The target is an S4 domain protein from Anaerococcus: MRLDNLVSEFVNLSRSKAQTLIKRRLIKVNYQIIDNPSKIVEENSLISIRREGRFIFDKVIGKSKKDNYHIEYRKYK

The starting design is an 84-residue minibinder: QNFSYFDELEALMKDGKYDLNGLRELAYQLAHEYGEKTAKKVIKKGIKVLKKKIKKGASPDDAVEAANDYVLDFLFDNEPPSAQ

Predicted starting complex, target first:
């Protein structure tokens, strides 16, 4: 799953705005800064978003007709 | 018992001027992942941020947001010991 799609889903932003957050180094994947919007993120990865919190990408479960992906994820507490 | 060391947070919640449910959840998260000593220190600093904003004329909501942002910045900048 591309990182920009995950960030867009987690914070309810356009994909373009999610790419901006990633390029600004506001995202960590498994506690490492990732500034590549096209980075492929594996299931069960921890995604940290500065000032938004942390999320676990559990799995892809389907795709809607509007190019949206259905994913299972949890906001890490 | 764990919540007794957040006395300042609890006092502000009783005040009723501030929506501190988010900060309380962050306090539990800090205690779980970083330990009680670190959680107390970080939350105390977050409360200082809140009080500073109020003193400078910020609304209660803006002051709470600043406190939450301080704690969220700590969580982003600091890997918990259990993850190393």
């Amino acid at each position: 799953m591309r990182l920009d799609n995950l960030v867009s889903e987690f914070v309810n932003l356009s994909r373009s705005k999610a790419q901006t957050l990633i390029k600004r180094r506001l995202i960590k994947v498994n506690y490492q800064i990732i500034d590549n919007p096209s980075k492929i993120v594996e299931e069960n990865s921890l995604i940290s978003i500065r000032r938004e919190g942390r999320f676990i990408f559990d799995k892809v479960i389907g795709k809607s007709k509007k190019d949206n992906y259905h994913i299972e994820y949890r906001k890490y507490k | 018992q764990n919540f007794s060391y957040f006395d300042e947070l609890e006092a502000l919640m009783k005040d009723g001027k501030y929506d501190l449910n988010g900060l309380r959840e962050l306090a539990y998260q800090l205690a779980h992942e970083y330990g009680e000593k670190t959680a107390k220190k970080v939350i105390k600093k977050g409360i200082k941020v809140l009080k500073k904003k109020i003193k400078k004329g910020a609304s209660p909501d803006d002051a709470v947001e600043a406190a939450n942002d301080y704690v969220l910045d700590f969580l982003f900048d600091n890997e918990p010991p259990s993850a190393q």

The site combines hydrophobic side chains with positive charge. Binder Phe76, on helix 4, lies against target Leu26, Ile27, Lys28, Ile33, Ser48, Ile49 and Arg50. Nearby, binder Asp69, Asp73 and Asp77 form salt bridges with the target's Arg50 and Arg51. Binder helix 2 reaches target Arg54 and Lys77, while the binder's tail rests on target Tyr31.

All structures and binding outcomes here are computed, and none has been checked by experiment. Each variant carries substitutions in the baseline, the best binder so far.

## Variant 1: Gln29Arg, Phe76Trp

With Gln29Arg and Phe76Trp, predicted binding is about the same, and neither is kept. Trp76 covers most of the old patch but misses target Ile33, and binder Asp77 loses its salt bridge to target Arg50. Arg29 gains a hydrogen bond to the backbone of target Lys77 but sits beside the like-charged target Arg54. Gains and losses may cancel.

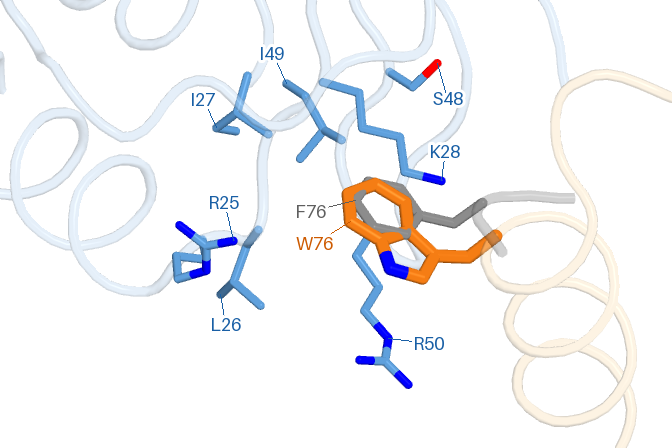
Phe76Trp, with the old side chain in gray, the new one in orange and target residues, including Leu26, Lys28 and Arg50, in blue. These views use one predicted model apiece and draw its polar contacts as dashes; the description keeps to bonds found in a majority of the models.

## Variant 2: Gly22Ile, Glu79Pro

The variant carrying Gly22Ile and Glu79Pro is predicted to bind more tightly and becomes the baseline. Position 22 has no lasting target contact before or after, and Pro79 lies against target Tyr31 as the glutamate did. Binder Gln29 gains a hydrogen bond to the backbone of target Lys77. Replacing glycine may steady helix 2, and proline may stiffen the tail, but their effects cannot be separated.

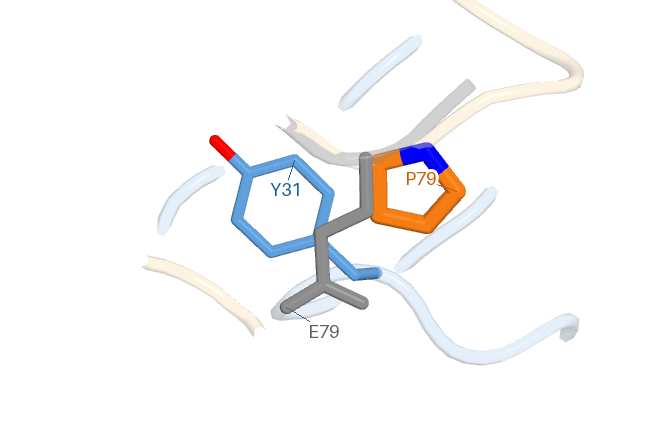
Glu79Pro beside target Tyr31.

## Variant 3: Ala31Leu, Val64Ala

Ala31Leu and Val64Ala leave predicted binding essentially unchanged, so the baseline stays. These positions, on helices 2 and 4, do not engage the target in either form. Binder Gln29 loses its new hydrogen bond at little apparent cost.

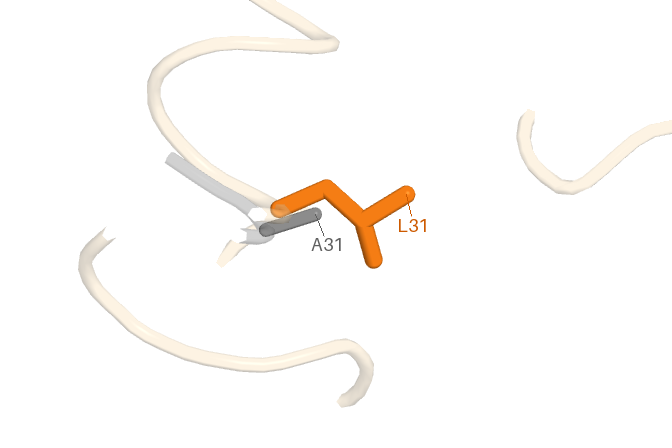
Ala31Leu, with no target residue near enough to show.

## Variant 4: Phe76Tyr, Asp77Ser, Pro80Ile, Ala83Val

Predicted binding is much weaker with Phe76Tyr, Asp77Ser, Pro80Ile and Ala83Val, and the binder cannot be placed reliably. The substitutions add a hydroxyl to the ring on the hydrophobic patch, remove the charge paired with target Arg50 and alter tail residues that touched target Tyr31. Any could contribute.

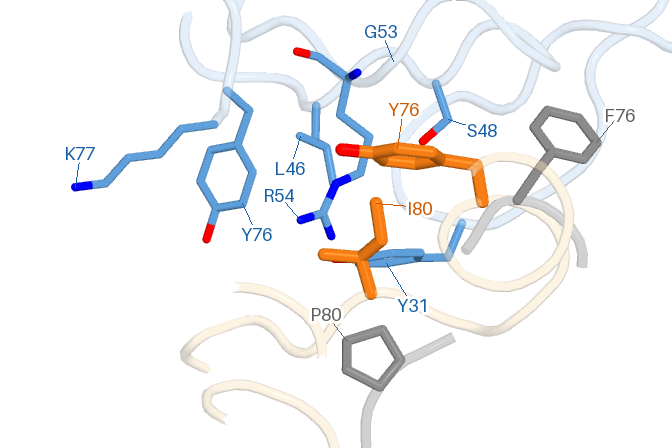
Phe76Tyr and Pro80Ile overlaid on the baseline pose, with target residues including Tyr31, Ser48 and Arg54.

## Variant 5: Gln29Glu, Asp73Glu

Gln29Glu with Asp73Glu makes predicted binding far weaker, leaving no dependable model of the complex. Binder Asp73 had bridged target Arg50 and Arg51. Glutamate keeps the charge, but its extra carbon may misplace the carboxylate. Glu29 also lacks the amide that could donate a hydrogen bond to the backbone of target Lys77.

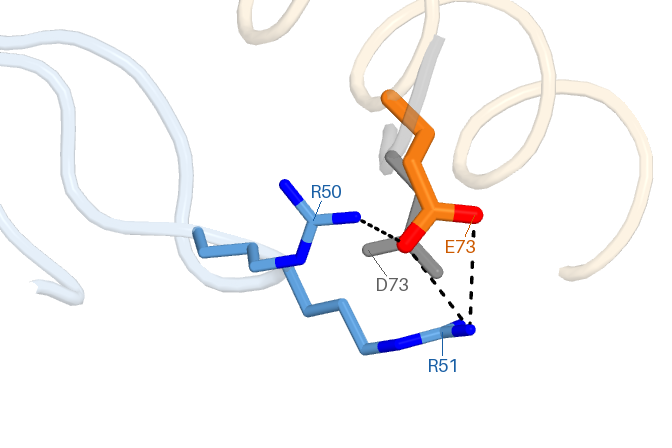
Asp73Glu with target Arg50 and Arg51.

## Variant 6: Leu72Glu, Pro80Ala

After Leu72Glu and Pro80Ala, the design is predicted to bind more weakly, and in a different pose. Binder Leu72 had rested against target Arg51, whereas Glu72 forms salt bridges with target Lys28 and Arg54 and a hydrogen bond with target Ser48. Position 80 loses its hold on target Tyr31. The new polar contacts apparently do not make up for the old arrangement.

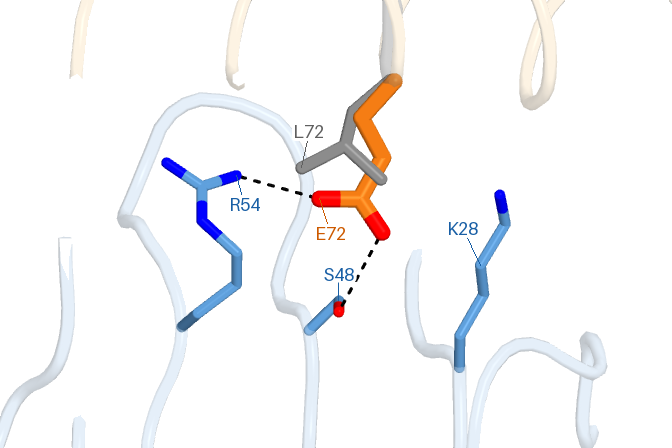
Leu72Glu with target Lys28, Ser48 and Arg54, the old binder overlaid on the new pose.

## Variant 7: Glu33Phe, Asp69Gln, Asp73Glu, Phe76Gln

Combining Glu33Phe, Asp69Gln, Asp73Glu and Phe76Gln gives much weaker predicted binding and an uncertain placement. Binder Glu33 and Asp69 had paired with target Arg54 and Arg51, respectively, and both become neutral. With the acid at 73 lengthened and the ring at 76 replaced by an amide, charge pairing and packing probably suffer together.

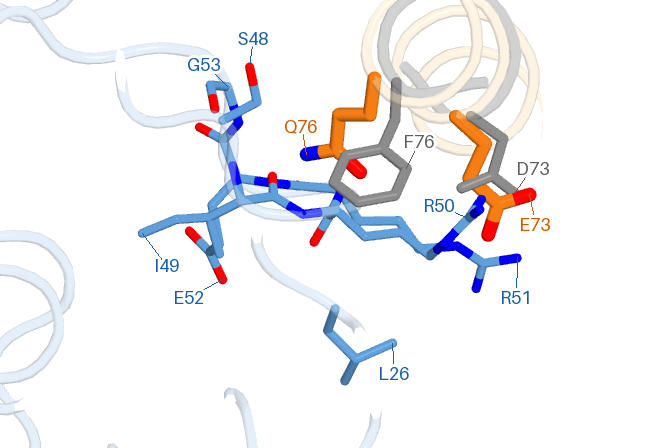
Phe76Gln and Asp73Glu superposed on the baseline pose, with target residues including Leu26, Arg50 and Arg51.

## Variant 8: Asn21Lys, Gln29Lys, Asp73Glu, Phe76Trp

With Asn21Lys, Gln29Lys, Asp73Glu and Phe76Trp, the binder is predicted to bind far more weakly, and no clear pose emerges. Position 21 had no stable target contact, but both lysines add positive charge against a basic site. Since variant 1 tolerated Trp76 alongside a positive residue at 29, suspicion falls on Glu73, though it is not isolated.

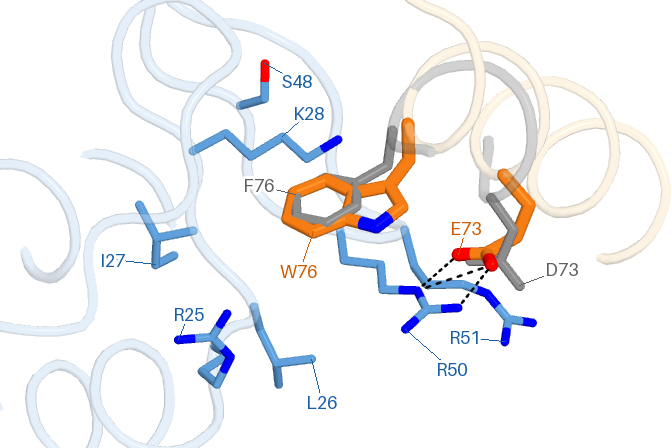
Phe76Trp and Asp73Glu with target residues including Leu26, Lys28, Arg50 and Arg51.

## Variant 9: Leu72Gln, Asp73Tyr

Leu72Gln and Asp73Tyr sharply weaken predicted binding, and the docking becomes unreliable. Both original residues leaned on target Arg51. Glutamine offers a less hydrophobic surface, and bulky, neutral tyrosine cannot reproduce the aspartate's salt bridges, so either could be responsible.

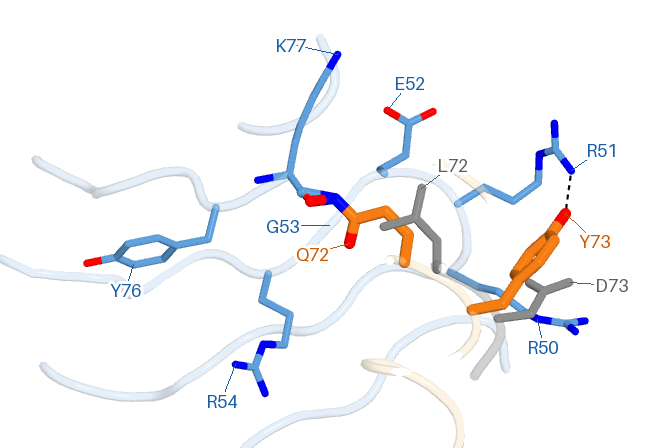
Asp73Tyr and Leu72Gln with target residues including Arg50, Arg51 and Arg54.

## Variant 10: Leu72Glu, Pro79Trp

For Leu72Glu with Pro79Trp, predicted binding is much weaker. The leucine that met target Arg51 is gone again, and a large indole replaces the compact proline beside target Tyr31. Unlike variant 6, this one finds no credible pose, which hints that Trp79 adds a penalty.

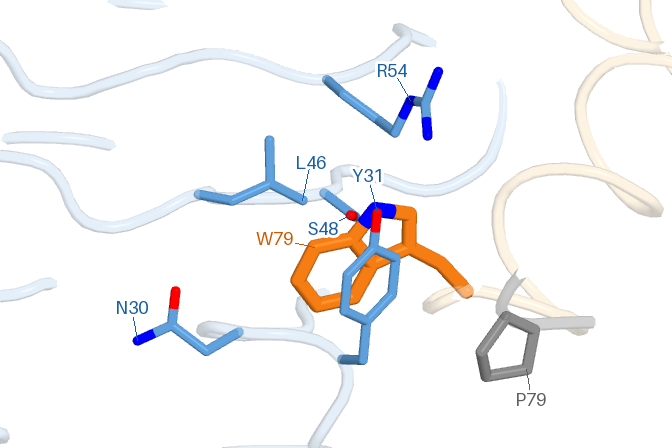
Pro79Trp overlaid on the baseline pose, with target residues including Asn30, Tyr31 and Leu46.

## Variant 11: Asp73Ala, Pro79Ala

The Asp73Ala and Pro79Ala variant is predicted to bind far more weakly, with its position unresolved. Ala73 has no charge to offer target Arg50 and Arg51, a likely cause. Ala79 may also loosen the tail next to target Tyr31.

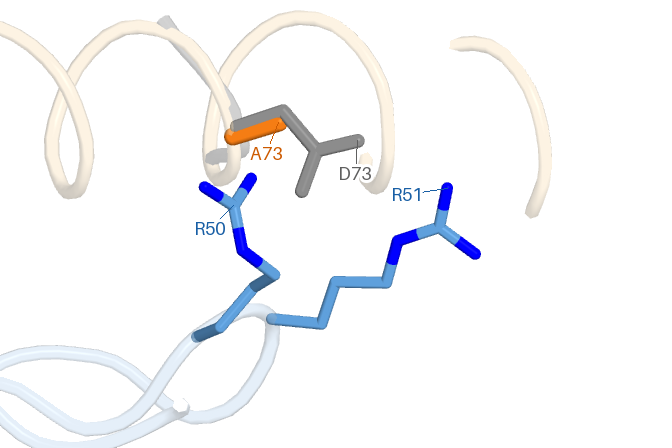
Asp73Ala superposed on the baseline pose, with target Arg50 and Arg51.

## Variant 12: Phe3Met, Gln29Glu, Leu75Asp, Pro79Glu

Much weaker predicted binding follows Phe3Met, Gln29Glu, Leu75Asp and Pro79Glu, without a trustworthy structure to explain it. Glu79 restores the starting residue, while Glu29 replaces the amide that met target Lys77. Binder Phe3 and Leu75 had no persistent target contacts, although aspartate at 75 could destabilize helix 4.

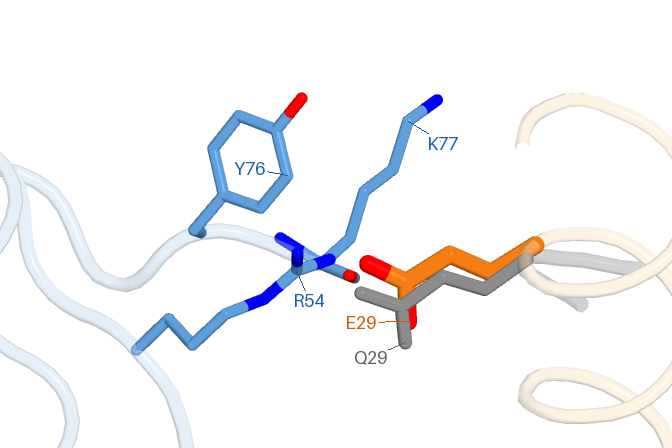
Gln29Glu overlaid on the baseline pose, with target Arg54, Tyr76 and Lys77.

## Variant 13: Ala31Leu, Asp61Glu, Val64Ala, Asp69Asn

With Ala31Leu, Asp61Glu, Val64Ala and Asp69Asn, predicted binding is stronger, and all four join the baseline. Asn69 still lies against target Arg51 but gives up the salt bridge, which thus appears dispensable. Binder Gln29 shifts its hydrogen bond from the backbone of target Lys77 to target Arg54.

Positions 31, 61 and 64 remain off the interface. The substitutions at 31 and 64 were neutral in variant 3, pointing toward Glu61, Asn69 or a combined effect. The contacts do not settle which.

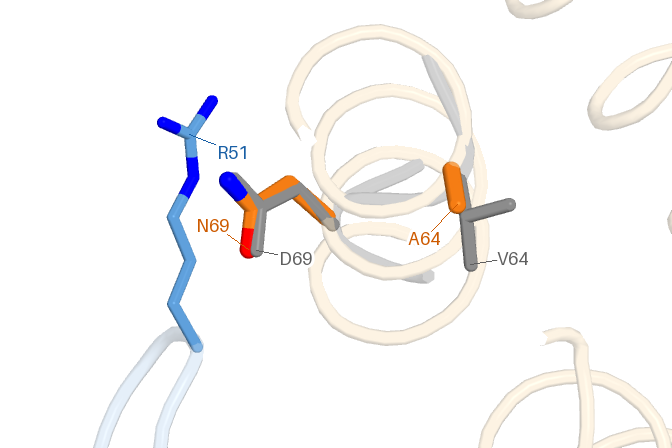
Asp69Asn and Val64Ala with target Arg51.

## Variant 14: Glu33Asp, Asp73Ser

Glu33Asp and Asp73Ser yield far weaker predicted binding and no convincing complex. Binder Glu33 had paired with target Arg54 and touched target Tyr76, which a shorter aspartate may struggle to reach. Ser73 is polar but cannot form salt bridges with target Arg50 and Arg51.

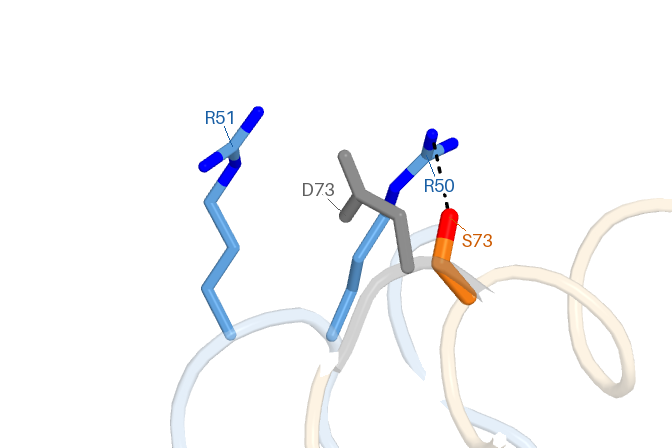
Asp73Ser with target Arg50 and Arg51.

## Variant 15: Leu72Phe, Asp73Lys, Phe76Leu, Asp77Glu

A binder with Leu72Phe, Asp73Lys, Phe76Leu and Asp77Glu is predicted to bind much more weakly, and its orientation is in doubt. Lys73 probably repels target Arg50 and Arg51. The other substitutions reshape the same helical face, adding bulk at 72, removing the ring at 76 and lengthening the acid at 77.

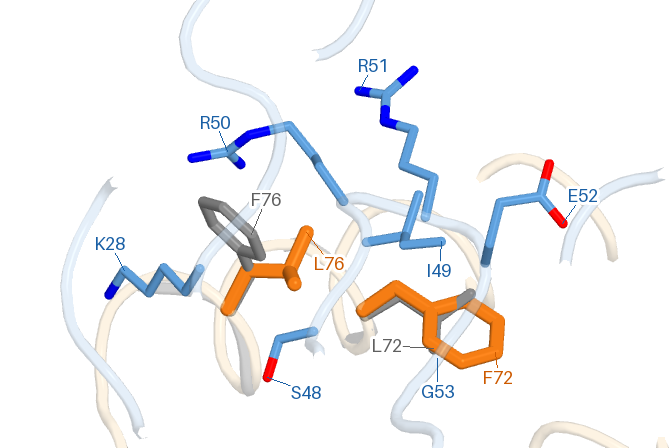
Phe76Leu and Leu72Phe superposed on the baseline pose, with target residues including Lys28, Arg50 and Arg51.

## Variant 16: Phe76Trp, Pro79Trp

Phe76Trp together with Pro79Trp greatly weakens predicted binding, leaving the pose unsettled. Trp76 was tolerated in variant 1, whereas both variants containing Trp79 fare badly. Bulk or lost rigidity beside target Tyr31 is therefore the likelier problem, though the two tryptophans may also interfere with each other.

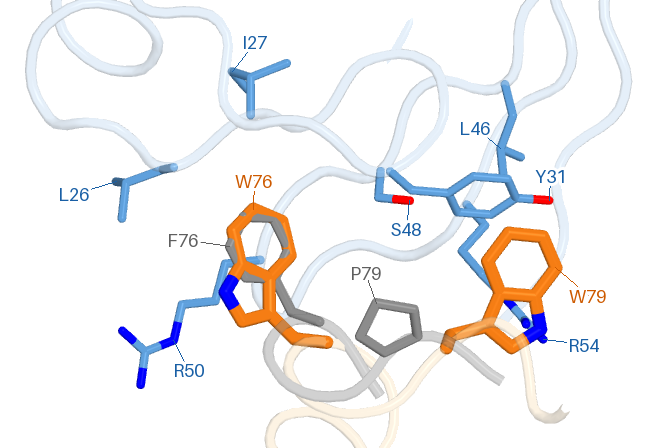
Phe76Trp and Pro79Trp with target residues including Leu26, Tyr31 and Arg50.

## Variant 17: Lys40Glu, Leu75Met

With Lys40Glu and Leu75Met, the design is predicted to bind more tightly, and both are kept. Position 40, on helix 3, forms no lasting target contact, but reversing its charge may suit the positive site. Met75 just grazes target Arg54, where leucine had no consistent contact. So slight a touch does not clearly explain the gain.

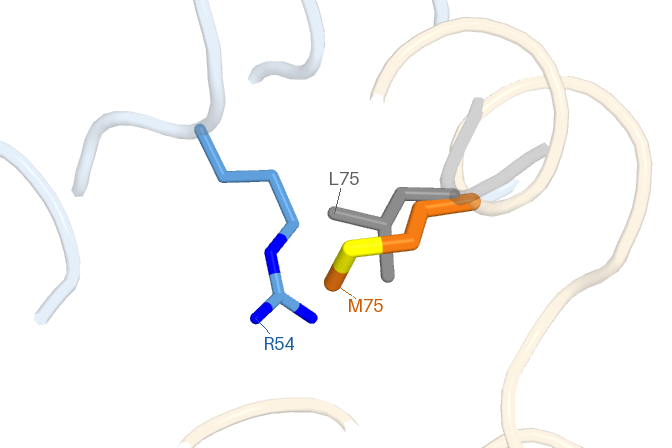
Leu75Met beside target Arg54.

## What this target wants

The best design is variant 17, predicted to bind much more tightly than the start: QNFSYFDELEALMKDGKYDLNILRELAYQLLHEYGEKTAEKVIKKGIKVLKKKIKKGASPEDAAEAANNYVLDFMFDNPPPSAQ

It carries Gly22Ile, Ala31Leu, Lys40Glu, Asp61Glu, Val64Ala, Asp69Asn, Leu75Met and Glu79Pro, and its interface is modelled with confidence.

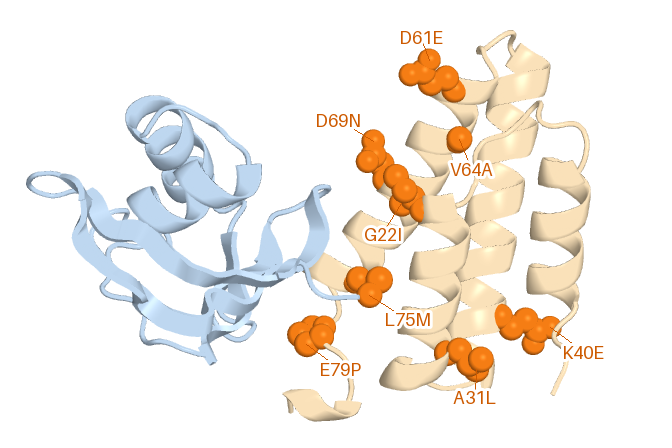
The final complex, with the target in pale blue, the binder in pale orange and side chains that differ from the start as orange spheres.

The predictions favor a helix that sets Phe76 on the patch around target Leu26, Ile27 and Ile49, with a backbone hydrogen bond to target Lys28. On that helix, they favor short acids at 73 and 77 facing the target arginines, and hydrophobic Leu72 against target Arg51. Position 69 can be neutral. At the edges, binder Gln29 and Glu33 offer an amide and an acid to target Arg54, while compact Pro79, Pro80 and Ala83 cover target Tyr31.

The predictions argue against polar residues at 72, tryptophan at 79 and, above all, replacing Asp73. Every variant that changes this aspartate, even to glutamate, has far weaker predicted binding, although each carries other substitutions too. The predicted gains come from preserving the central contacts and adjusting the residues around them.